The target is a DUF6924 domain-containing protein from Actinomycetes, possibly a single domain of it.

Target sequence: MDRLPEGSGAVVIRTDFTDERAWDQLRTYMDSYAPEGLLVDVRTVDDPRNQGMTTGQLRSLVPDRAEYPYLAVADSGTFASHLAARDRTLLVVDLDEEGPGEVFRAVASSLAEIDANLSLANTDFGDYVEGVGHDGVYRGLEGM

Starting nanobody, numbered sequentially along the chain: EVQLVESGGGLVQAGGSLRLSCVASGITEGLYIAAWYRQPPGNERDWVATIRGSKINYADSVKGRFTVSRDNAKNTLYLQMNSLEPEDTATYYCWDLERGIWGQGTLVTVSS

The predicted pose of the binder on its target:
Amino acid sequence: MDRLPEGSGAVVIRTDFTDERAWDQLRTYMDSYAPEGLLVDVRTVDDPRNQGMTTGQLRSLVPDRAEYPYLAVADSGTFASHLAARDRTLLVVDLDEEGPGEVFRAVASSLAEIDANLSLANTDFGDYVEGVGHDGVYRGLEGM
Amino acid sequence: EVQLVESGGGLVQAGGSLRLSCVASGITEGLYIAAWYRQPPGNERDWVATIRGSKINYADSVKGRFTVSRDNAKNTLYLQMNSLEPEDTATYYCWDLERGIWGQGTLVTVSS
């Protein structure tokens, strides 16, 4: 399996390949992404060999030289419902090697906020886990 | 390979009860972050309940009637449904949020 790309910016890894149209819409949304005045350079990993990978397996794709505080994953939960791209959920995976390996699920429209705060260590990963809504999904500050 | 299989659906009269199971195979660590969803005939999939560790949240429409529990030794998530109403008629799905996996669903039909 190919390692994740090096460099800066958010990385979204695709692990469900059942709906190409929904994926194309999500990718197009993220390419034009500039919510709340934050610009994030989203890079996507669209490799069918990643179908169904676990969070532990996804961690093995991280290059030694790359500094990823988290990964975002477009998985079967991302495509389970007919939703606008901004409202589709991504799994956010904690890459802190000393941490408990937590995850949370967030709407795509919140990715720029999450990237900014986790990359600058402004917010602990655990704070996002505690900030999810009643349905287990983080929808950003306006959804809190 | 990890798979989720729901069971326990069937036909029940209004006011009745059913217990749904979601058995996870191919894992040893259980269903730590999981959810129940349902899809009424001809409608979109709706959230029912989410469990994260020991914390459980329910949709308002099912609070007080539905209870989620988990048996880590059996890698099984349960949904106990009491005081069933015709509007609870749906295909019920289990979702492993951490692994991004859905089950195939089990049909619940509540007759009046």
């Amino acid at each position: 399996m190919d390692r994740l790309p090096e460099g800066s910016g958010a990385v979204v890894i695709r692990t469900d390949f059942t709906d190409e149209r929904a994926w194309d819409q999500l990718r197009t949304y993220m390419d034009s992404y500039a919510p709340e005045g934050l610009l994030v350079d989203v890079r996507t990993v669209d490799d069918p060999r990643n179908q169904g990978m676990t969070t532990g397996q996804l961690r093995s794709l991280v290059p030694d030289r790359a500094e990823y505080p988290y990964l975002a994953v477009a998985d079967s939960g991302t495509f389970a419902s007919h939703l606008a791209a901004r409202d589709r959920t991504l799994l956010v995976v904690d890459l802190d090697e000393e941490g408990p390996g937590e995850v949370f699920r967030a709407v795509a429209s919140s990715l720029a906020e999450i990237d900014a705060n986790l990359s600058l260590a402004n917010t602990d990963f655990g704070d996002y886990v505690e900030g999810v809504g009643h349905d287990g999904v983080y929808r950003g500050l306006e959804g809190m | 390979e990890v798979q989720l299989v729901e069971s326990g659906g069937g036909l029940v009269q209004a006011g009745g009860s059913l217990r749904l199971s979601c058995v996870a195979s191919g894992i040893t660590e259980g269903l730590y972050i999981a959810a129940w969803y349902r899809q009424p005939p001809g409608n979109e999939r709706d959230w029912v309940a989410t469990i994260r560790g020991s914390k459980i949240n329910y949709a308002d429409s099912v609070k007080g009637r539905f209870t989620v529990s988990r048996d880590n030794a059996k890698n099984t998530l349960y949904l106990q449904m009491n005081s069933l109403e015709p509007e609870d008629t749906a295909t019920y799905y289990c979702w492993d949020l951490e692994r991004g996996i859905w089950g195939q669903g089990t049909l619940v039909t509540v007759s009046s």

All structures and changes in binding described here are predictions, and none has been measured.

The first mutant changes tryptophan 95 to phenylalanine and glycine 100 to alanine, both in the binder's CDR3, and scores below the starting design. One mutation shrinks an aromatic ring system and the other adds a methyl group to a flexible position. Neither design has a reliable placement on the target, so contacts cannot explain the difference. The start remains the running best.

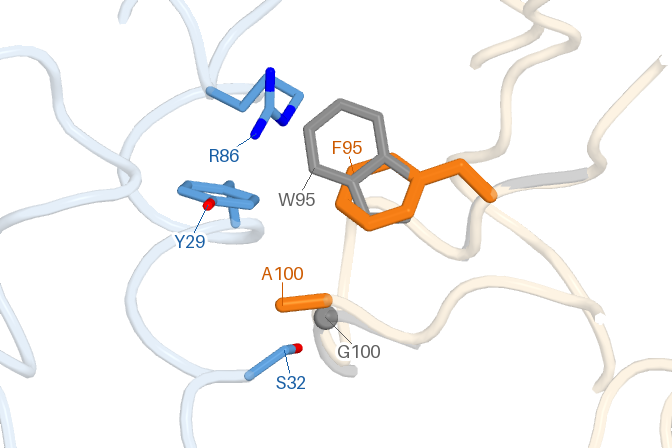
Tryptophan 95 to phenylalanine and glycine 100 to alanine near target Tyr29, Ser32 and Arg86, with the old binder laid onto the new pose; old side chains are gray, new ones orange and target residues blue. Each close-up shows one of several predicted models, with close polar atoms joined by dashes; the description keeps to bonds found in a majority of the models.

Changing arginine 52 to leucine in CDR2 and isoleucine 101 to leucine in CDR3 makes the modelled interaction weaker. The pair removes a positive charge and shifts a hydrophobic branch, and the binder still finds no dependable way to dock.

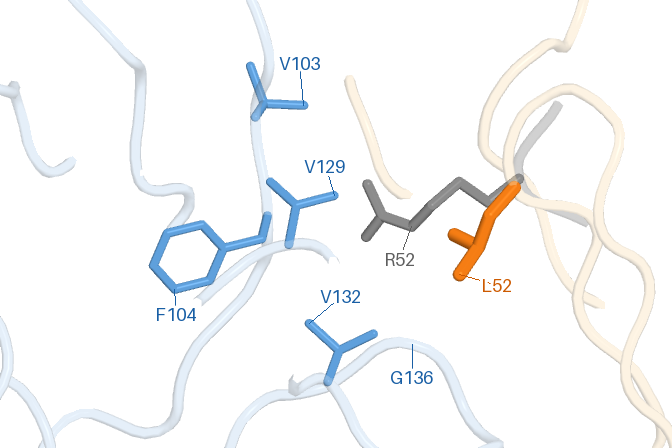
Arginine 52 to leucine, with target Val103, Phe104, Val129, Val132 and Gly136.

Glycine 100 to leucine, on its own, is expected to give a weaker binder. Leucine adds bulk and restricts the backbone angles available to CDR3. Either could be costly, but the binding mode is too uncertain to tell.

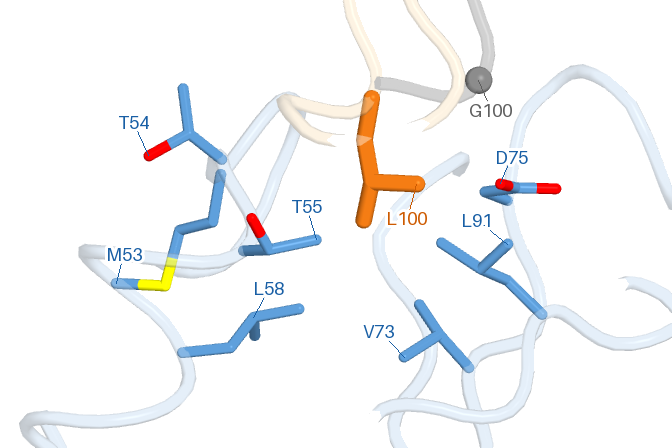
Glycine 100 to leucine, with target Thr55, Leu58, Asp75 and Leu91 among the residues drawn.

Asparagine 57 to threonine in CDR2, together with glutamate 98 to valine in CDR3, is predicted to destabilize the complex. Both new side chains branch close to the backbone, and the valine removes a negative charge. The model again offers no trustworthy interface in which to assess them.

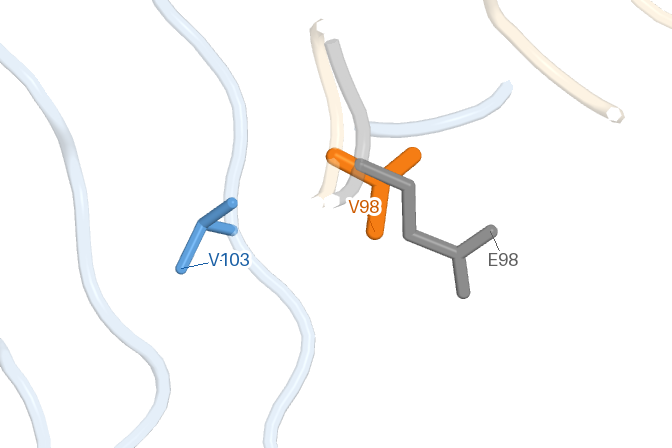
Glutamate 98 to valine near target Val103, with the old binder laid onto the new pose.

The next mutant carries glycine 100 to asparagine and isoleucine 101 to histidine, and it scores below the running best. These neighbouring CDR3 positions gain side chains capable of hydrogen bonding, but the docking stays unresolved and no partners can be assigned.

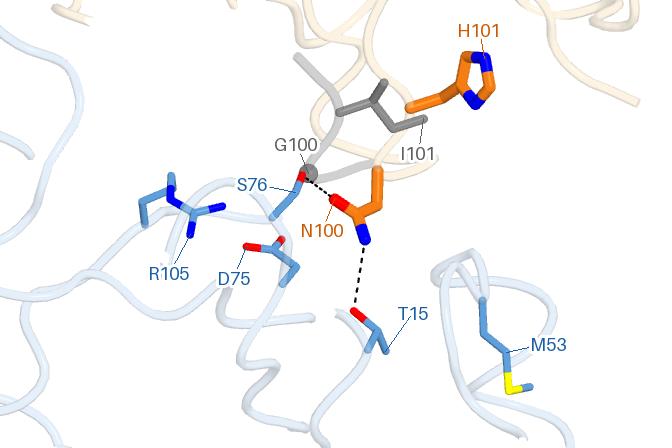
Glycine 100 to asparagine and isoleucine 101 to histidine, with target Thr15, Met53, Asp75, Ser76 and Arg105.

With threonine 50 to asparagine and arginine 52 to methionine, both in CDR2, the modelled interaction gets weaker. Methionine keeps much of arginine's reach without its charge, while asparagine swaps a hydroxyl for an amide. With no settled placement, the loss cannot be traced to either.

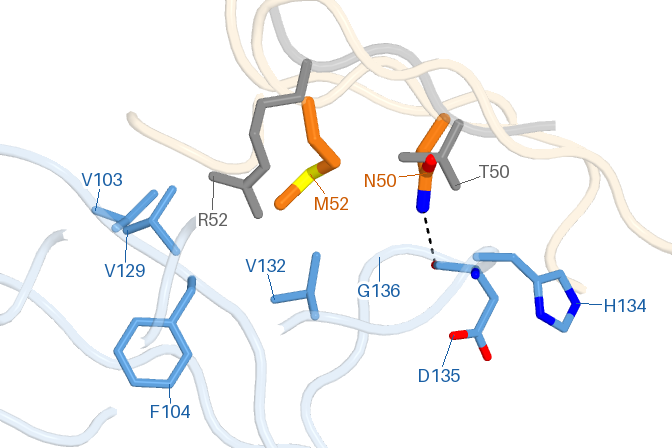
Threonine 50 to asparagine and arginine 52 to methionine, with target Val103, Val129, His134 and Asp135 among the residues drawn.

Asparagine 57 to leucine and glutamate 98 to serine make a mutant that is expected to be a weaker binder. CDR2 becomes more hydrophobic and CDR3 loses an acid, while the orientation on the target remains uncertain. The starting sequence is still the running best.

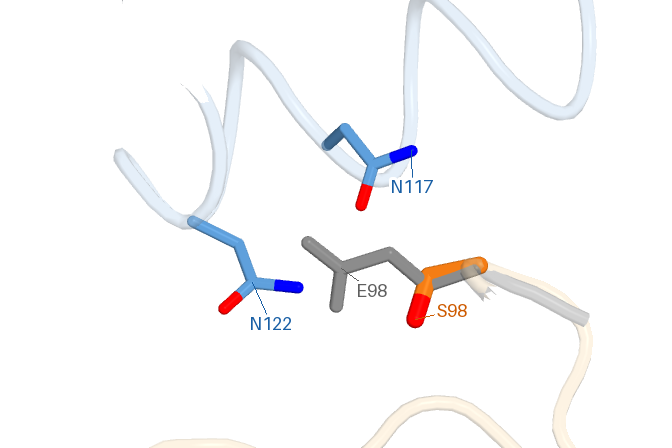
Glutamate 98 to serine near target Asn117 and Asn122, with the old binder laid onto the new pose.

Isoleucine 33 to tyrosine in CDR1, combined with serine 54 to glutamate in CDR2, is predicted to stabilize the complex greatly. The binder now has a well-defined position. Its Tyr33 lies against Val103 and Phe104 on a target strand and Gly136 in a target loop, and hydrogen bonds to the backbone of target Arg105 and Gly136. Tyrosine offers a flat ring for packing and a hydroxyl that can both donate and accept, which isoleucine cannot match.

Binder Glu54 makes no lasting contact, so the tyrosine is the likelier cause, although the two are not tested separately. Both mutations pass into the running best.

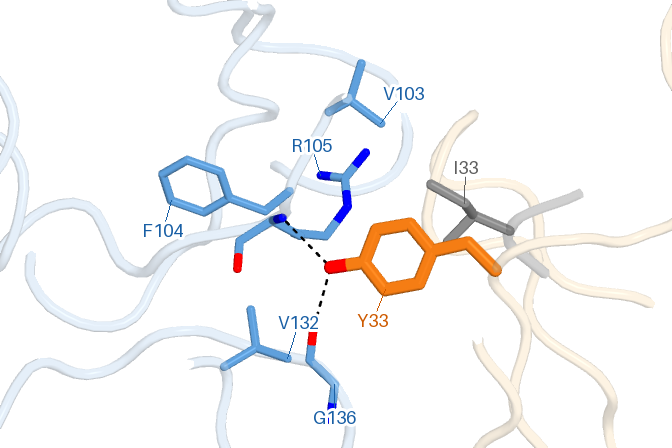
Isoleucine 33 to tyrosine, with target Val103, Phe104, Arg105, Val132 and Gly136.

Arginine 52 to tyrosine with leucine 97 to proline in CDR3 scores far below the new running best. Before the change, binder Arg52 hydrogen bonds to the backbone of target Val103 and rests on Val129, in a helix. Binder Leu97 packs against target Gly136 and uses its own backbone to hydrogen bond with Arg105. Afterwards there is no reliable docking. Proline may distort that backbone, or a rigid ring may fit poorly where flexible arginine lay.

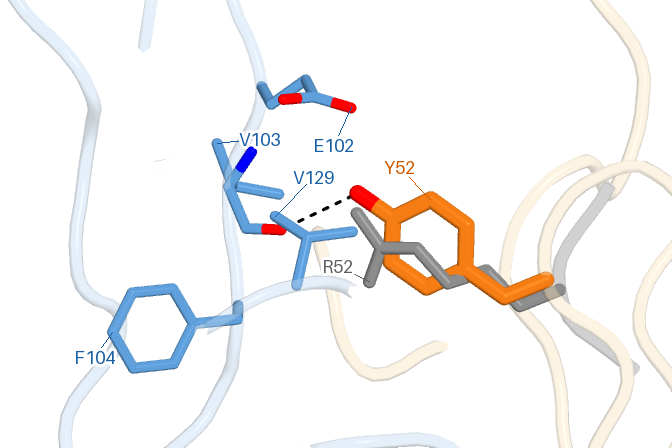
Arginine 52 to tyrosine, with target Glu102, Val103, Phe104 and Val129.

The modelled interaction gets much weaker with leucine 97 to glutamine and glutamate 98 to lysine. In the running best, these binder residues cover target Gly136 and Val103 respectively, whereas the mutant has no clear binding mode. Glutamine makes a hydrophobic contact polar, and lysine reverses a charge in a loop that runs past target Arg105. Either could account for the loss.

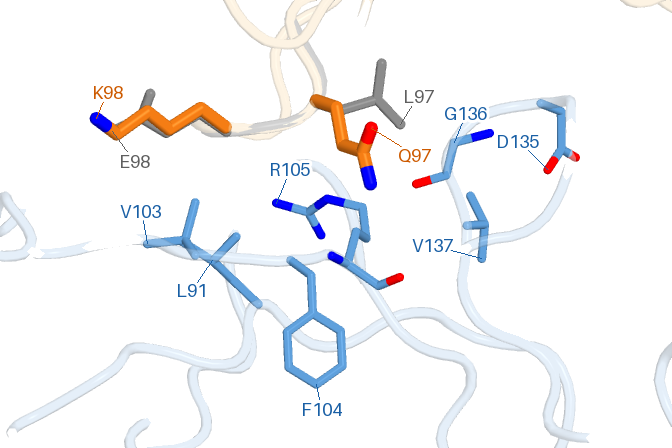
Leucine 97 to glutamine and glutamate 98 to lysine, laid onto the earlier design's pose, with target Leu91, Val103, Arg105 and Gly136 among the residues drawn.

Tryptophan 95 to histidine and arginine 99 to lysine, both in CDR3, are expected to give a weaker binder. Binder Trp95 sits against target Arg105 and Val137, and the smaller histidine keeps no consistent contact. Position 99 only grazes target Asp75 and Arg105, as either arginine or lysine. Losing the broad indole surface, which suits both an arginine and a valine, is therefore the more plausible cause.

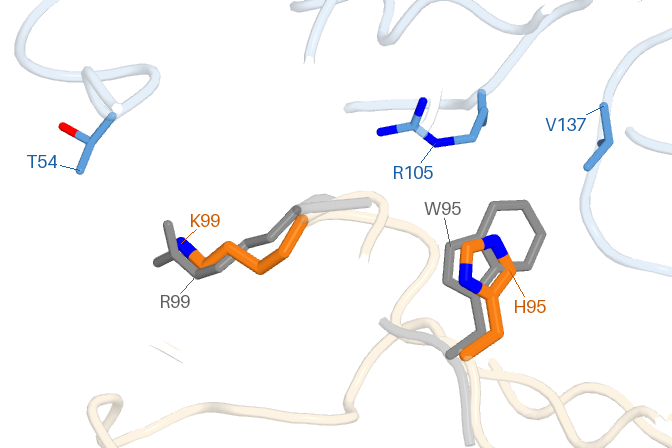
Tryptophan 95 to histidine and arginine 99 to lysine, with target Thr54, Arg105 and Val137.

Alanine 34 to methionine in CDR1 and arginine 52 to lysine together score above the running best. Binder position 34 has no persistent target contact before or after. Lys52 gives up arginine's hydrogen bond to the backbone of target Val103 and only brushes Val103 and Val129. The contacts do not explain the gain, though they suggest that this hydrogen bond is dispensable. Both mutations are carried forward.

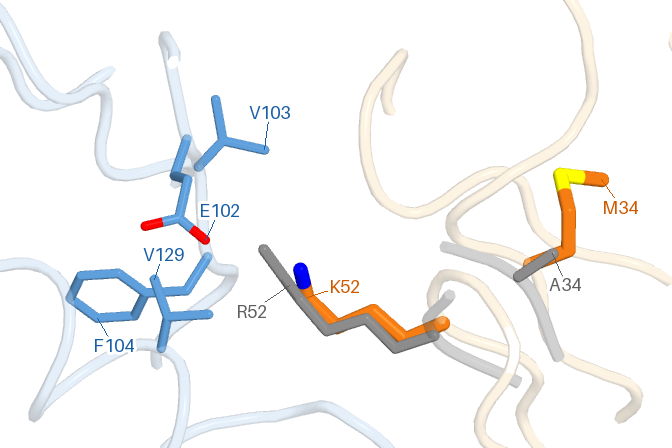
Alanine 34 to methionine and arginine 52 to lysine, with target Glu102, Val103, Phe104 and Val129.

Glutamate 29 to aspartate and tyrosine 33 to isoleucine, both in CDR1, are predicted to destabilize the complex severely. Binder Glu29 has no regular target contact, and aspartate preserves its charge. Restoring the original isoleucine, however, removes the ring and hydroxyl that engage the target's strand and loop, and the docking becomes uncertain again. This happens with binder Glu54 still present, which strengthens the case for Tyr33 as the anchor.

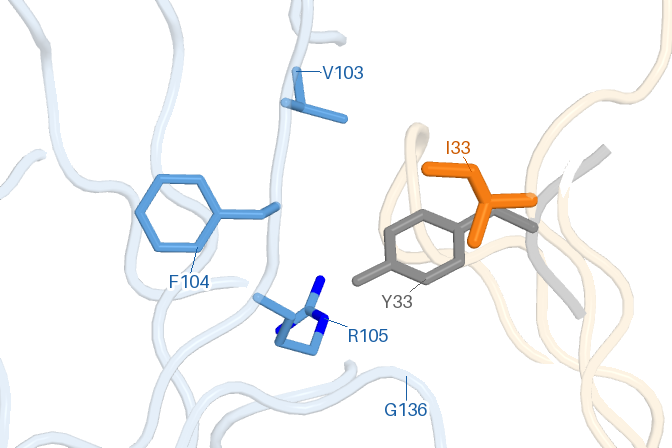
Tyrosine 33 to isoleucine, with target Val103, Phe104, Arg105 and Gly136.

With isoleucine 101 to threonine alone, the modelled interaction gets stronger. Both side chains make only glancing contact with target Ser76, in a helix, but the backbone of neighbouring binder Gly100 gains a hydrogen bond to that serine. A smaller, polar residue may let this part of CDR3 settle closer to the helix. Polarity alone may not be enough, since the larger histidine belongs to an earlier mutant that scores below the start. Thr101 joins the running best.

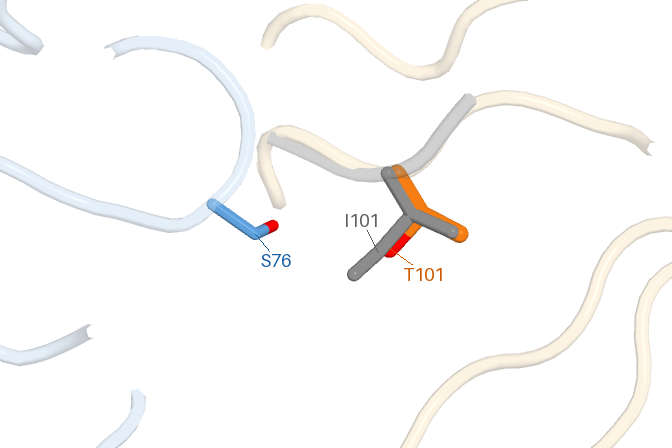
Isoleucine 101 to threonine, with target Ser76.

The mutant with tyrosine 33 to leucine and asparagine 57 to threonine is expected to be a much weaker binder. Binder Asn57 had rested against His134 in the target loop, and Tyr33 had linked that loop to the strand. Neither contact can be placed reliably in the mutant. Like isoleucine, leucine is hydrophobic but lacks a ring and a hydroxyl, a likely problem here, although the threonine may contribute.

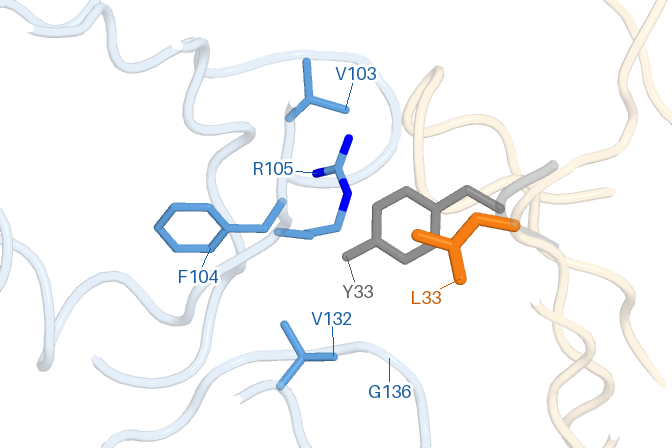
Tyrosine 33 to leucine, with target Val103, Phe104, Arg105, Val132 and Gly136.

Glutamate 98 to isoleucine scores far below the running best. Where binder Glu98 packs against target Val103, isoleucine only skims Asp75, Leu91, Val103 and Arg105. Binder Tyr33 also loses its packing on target Phe104, and a new hydrogen bond from binder Lys52 to the backbone of target Val103 does not compensate. The interface appears to shift. Glutamate's unbranched reach and negative charge may both matter, a reading consistent with the mutants carrying valine, serine or lysine here.

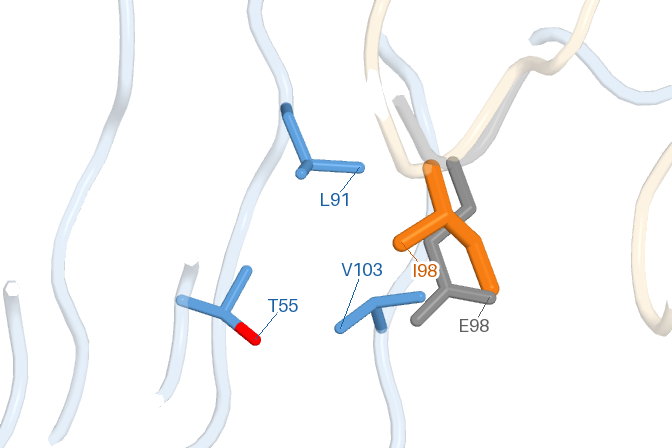
Glutamate 98 to isoleucine, with target Thr55, Leu91 and Val103.

Pairing tyrosine 33 to tryptophan with lysine 52 to isoleucine makes the modelled interaction far weaker. The defined binding mode disappears, including the hydrogen bonds of binder Tyr33 and the light contacts of Lys52 with target Val103, Val129 and Val132. Tryptophan is aromatic, but it is wider than tyrosine and has no hydroxyl, so it may not fit the same site. The lost charge at position 52 could also play a part.

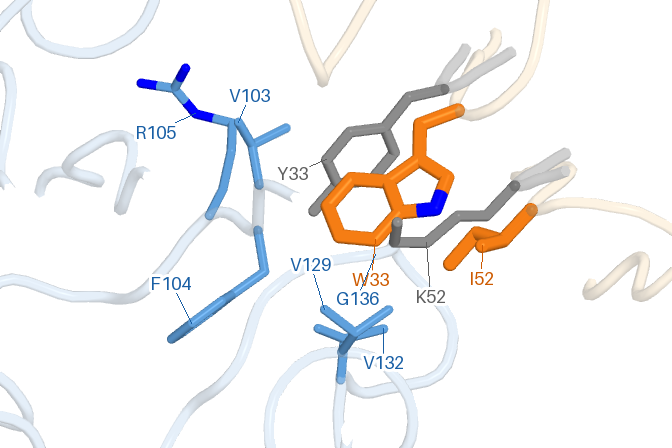
Tyrosine 33 to tryptophan and lysine 52 to isoleucine, with target Val103, Phe104, Arg105, Val129, Val132 and Gly136.

Isoleucine 56 to lysine in CDR2 is predicted to destabilize the complex. Neither side chain stays in contact with the target, and binder Thr50 even gains a hydrogen bond to the backbone of target His134. The contacts leave this loss unexplained, and the mutation is dropped.

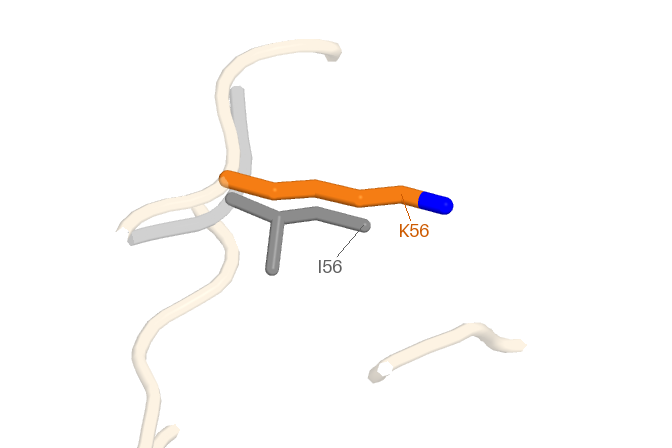
Isoleucine 56 to lysine, with no target residue close enough to be drawn.

The best design overall is the mutant that introduced Thr101, which also carries Tyr33, Met34, Lys52 and Glu54. It scores far above the start and has a confidently predicted interface.

Final sequence: EVQLVESGGGLVQAGGSLRLSCVASGITEGLYYMAWYRQPPGNERDWVATIKGEKINYADSVKGRFTVSRDNAKNTLYLQMNSLEPEDTATYYCWDLERGTWGQGTLVTVSS

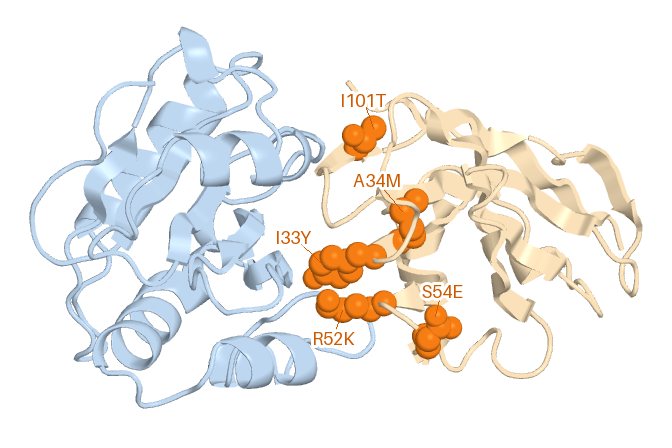
The whole final complex, with the target in pale blue, the binder in pale orange and the side chains that differ from the start as orange spheres.

The predictions favor a binder that spans the target's strand from Val103 to Arg105 and its loop from His134 to Val137. Tyrosine at binder position 33 appears central, packing on both and hydrogen bonding to their backbones. Every mutant that replaces it, whether with isoleucine, leucine or tryptophan, loses a reliable docking, although each also carries a second mutation.

In CDR3, the favored side chains are a large aromatic Trp95 against target Arg105 and Val137, a hydrophobic Leu97 against Gly136 with its backbone bonded to Arg105, and a long, acidic Glu98 against Val103. The backbone of binder Gly100 hydrogen bonds to target Ser76 and Gly77, with small, polar Thr101 beside it, and framework Trp102 rests on target Ala80. Along the target loop, binder framework Trp47 covers His134 and Asp135, Thr50 packs on Asp135 and bonds to its backbone, and Asn57 lies against His134. At binder position 52, the better designs keep a flexible, positively charged residue.

The single mutations argue against isoleucine at binder position 98, lysine at 56 and, in the starting design, leucine at 100. Paired mutations add less certain warnings against histidine at 95, proline or glutamine at 97, and uncharged residues at 52. Added hydrophobicity or an extra hydrogen bond does not ensure a predicted gain on this target, and the models favor keeping the packing around binder Tyr33 intact.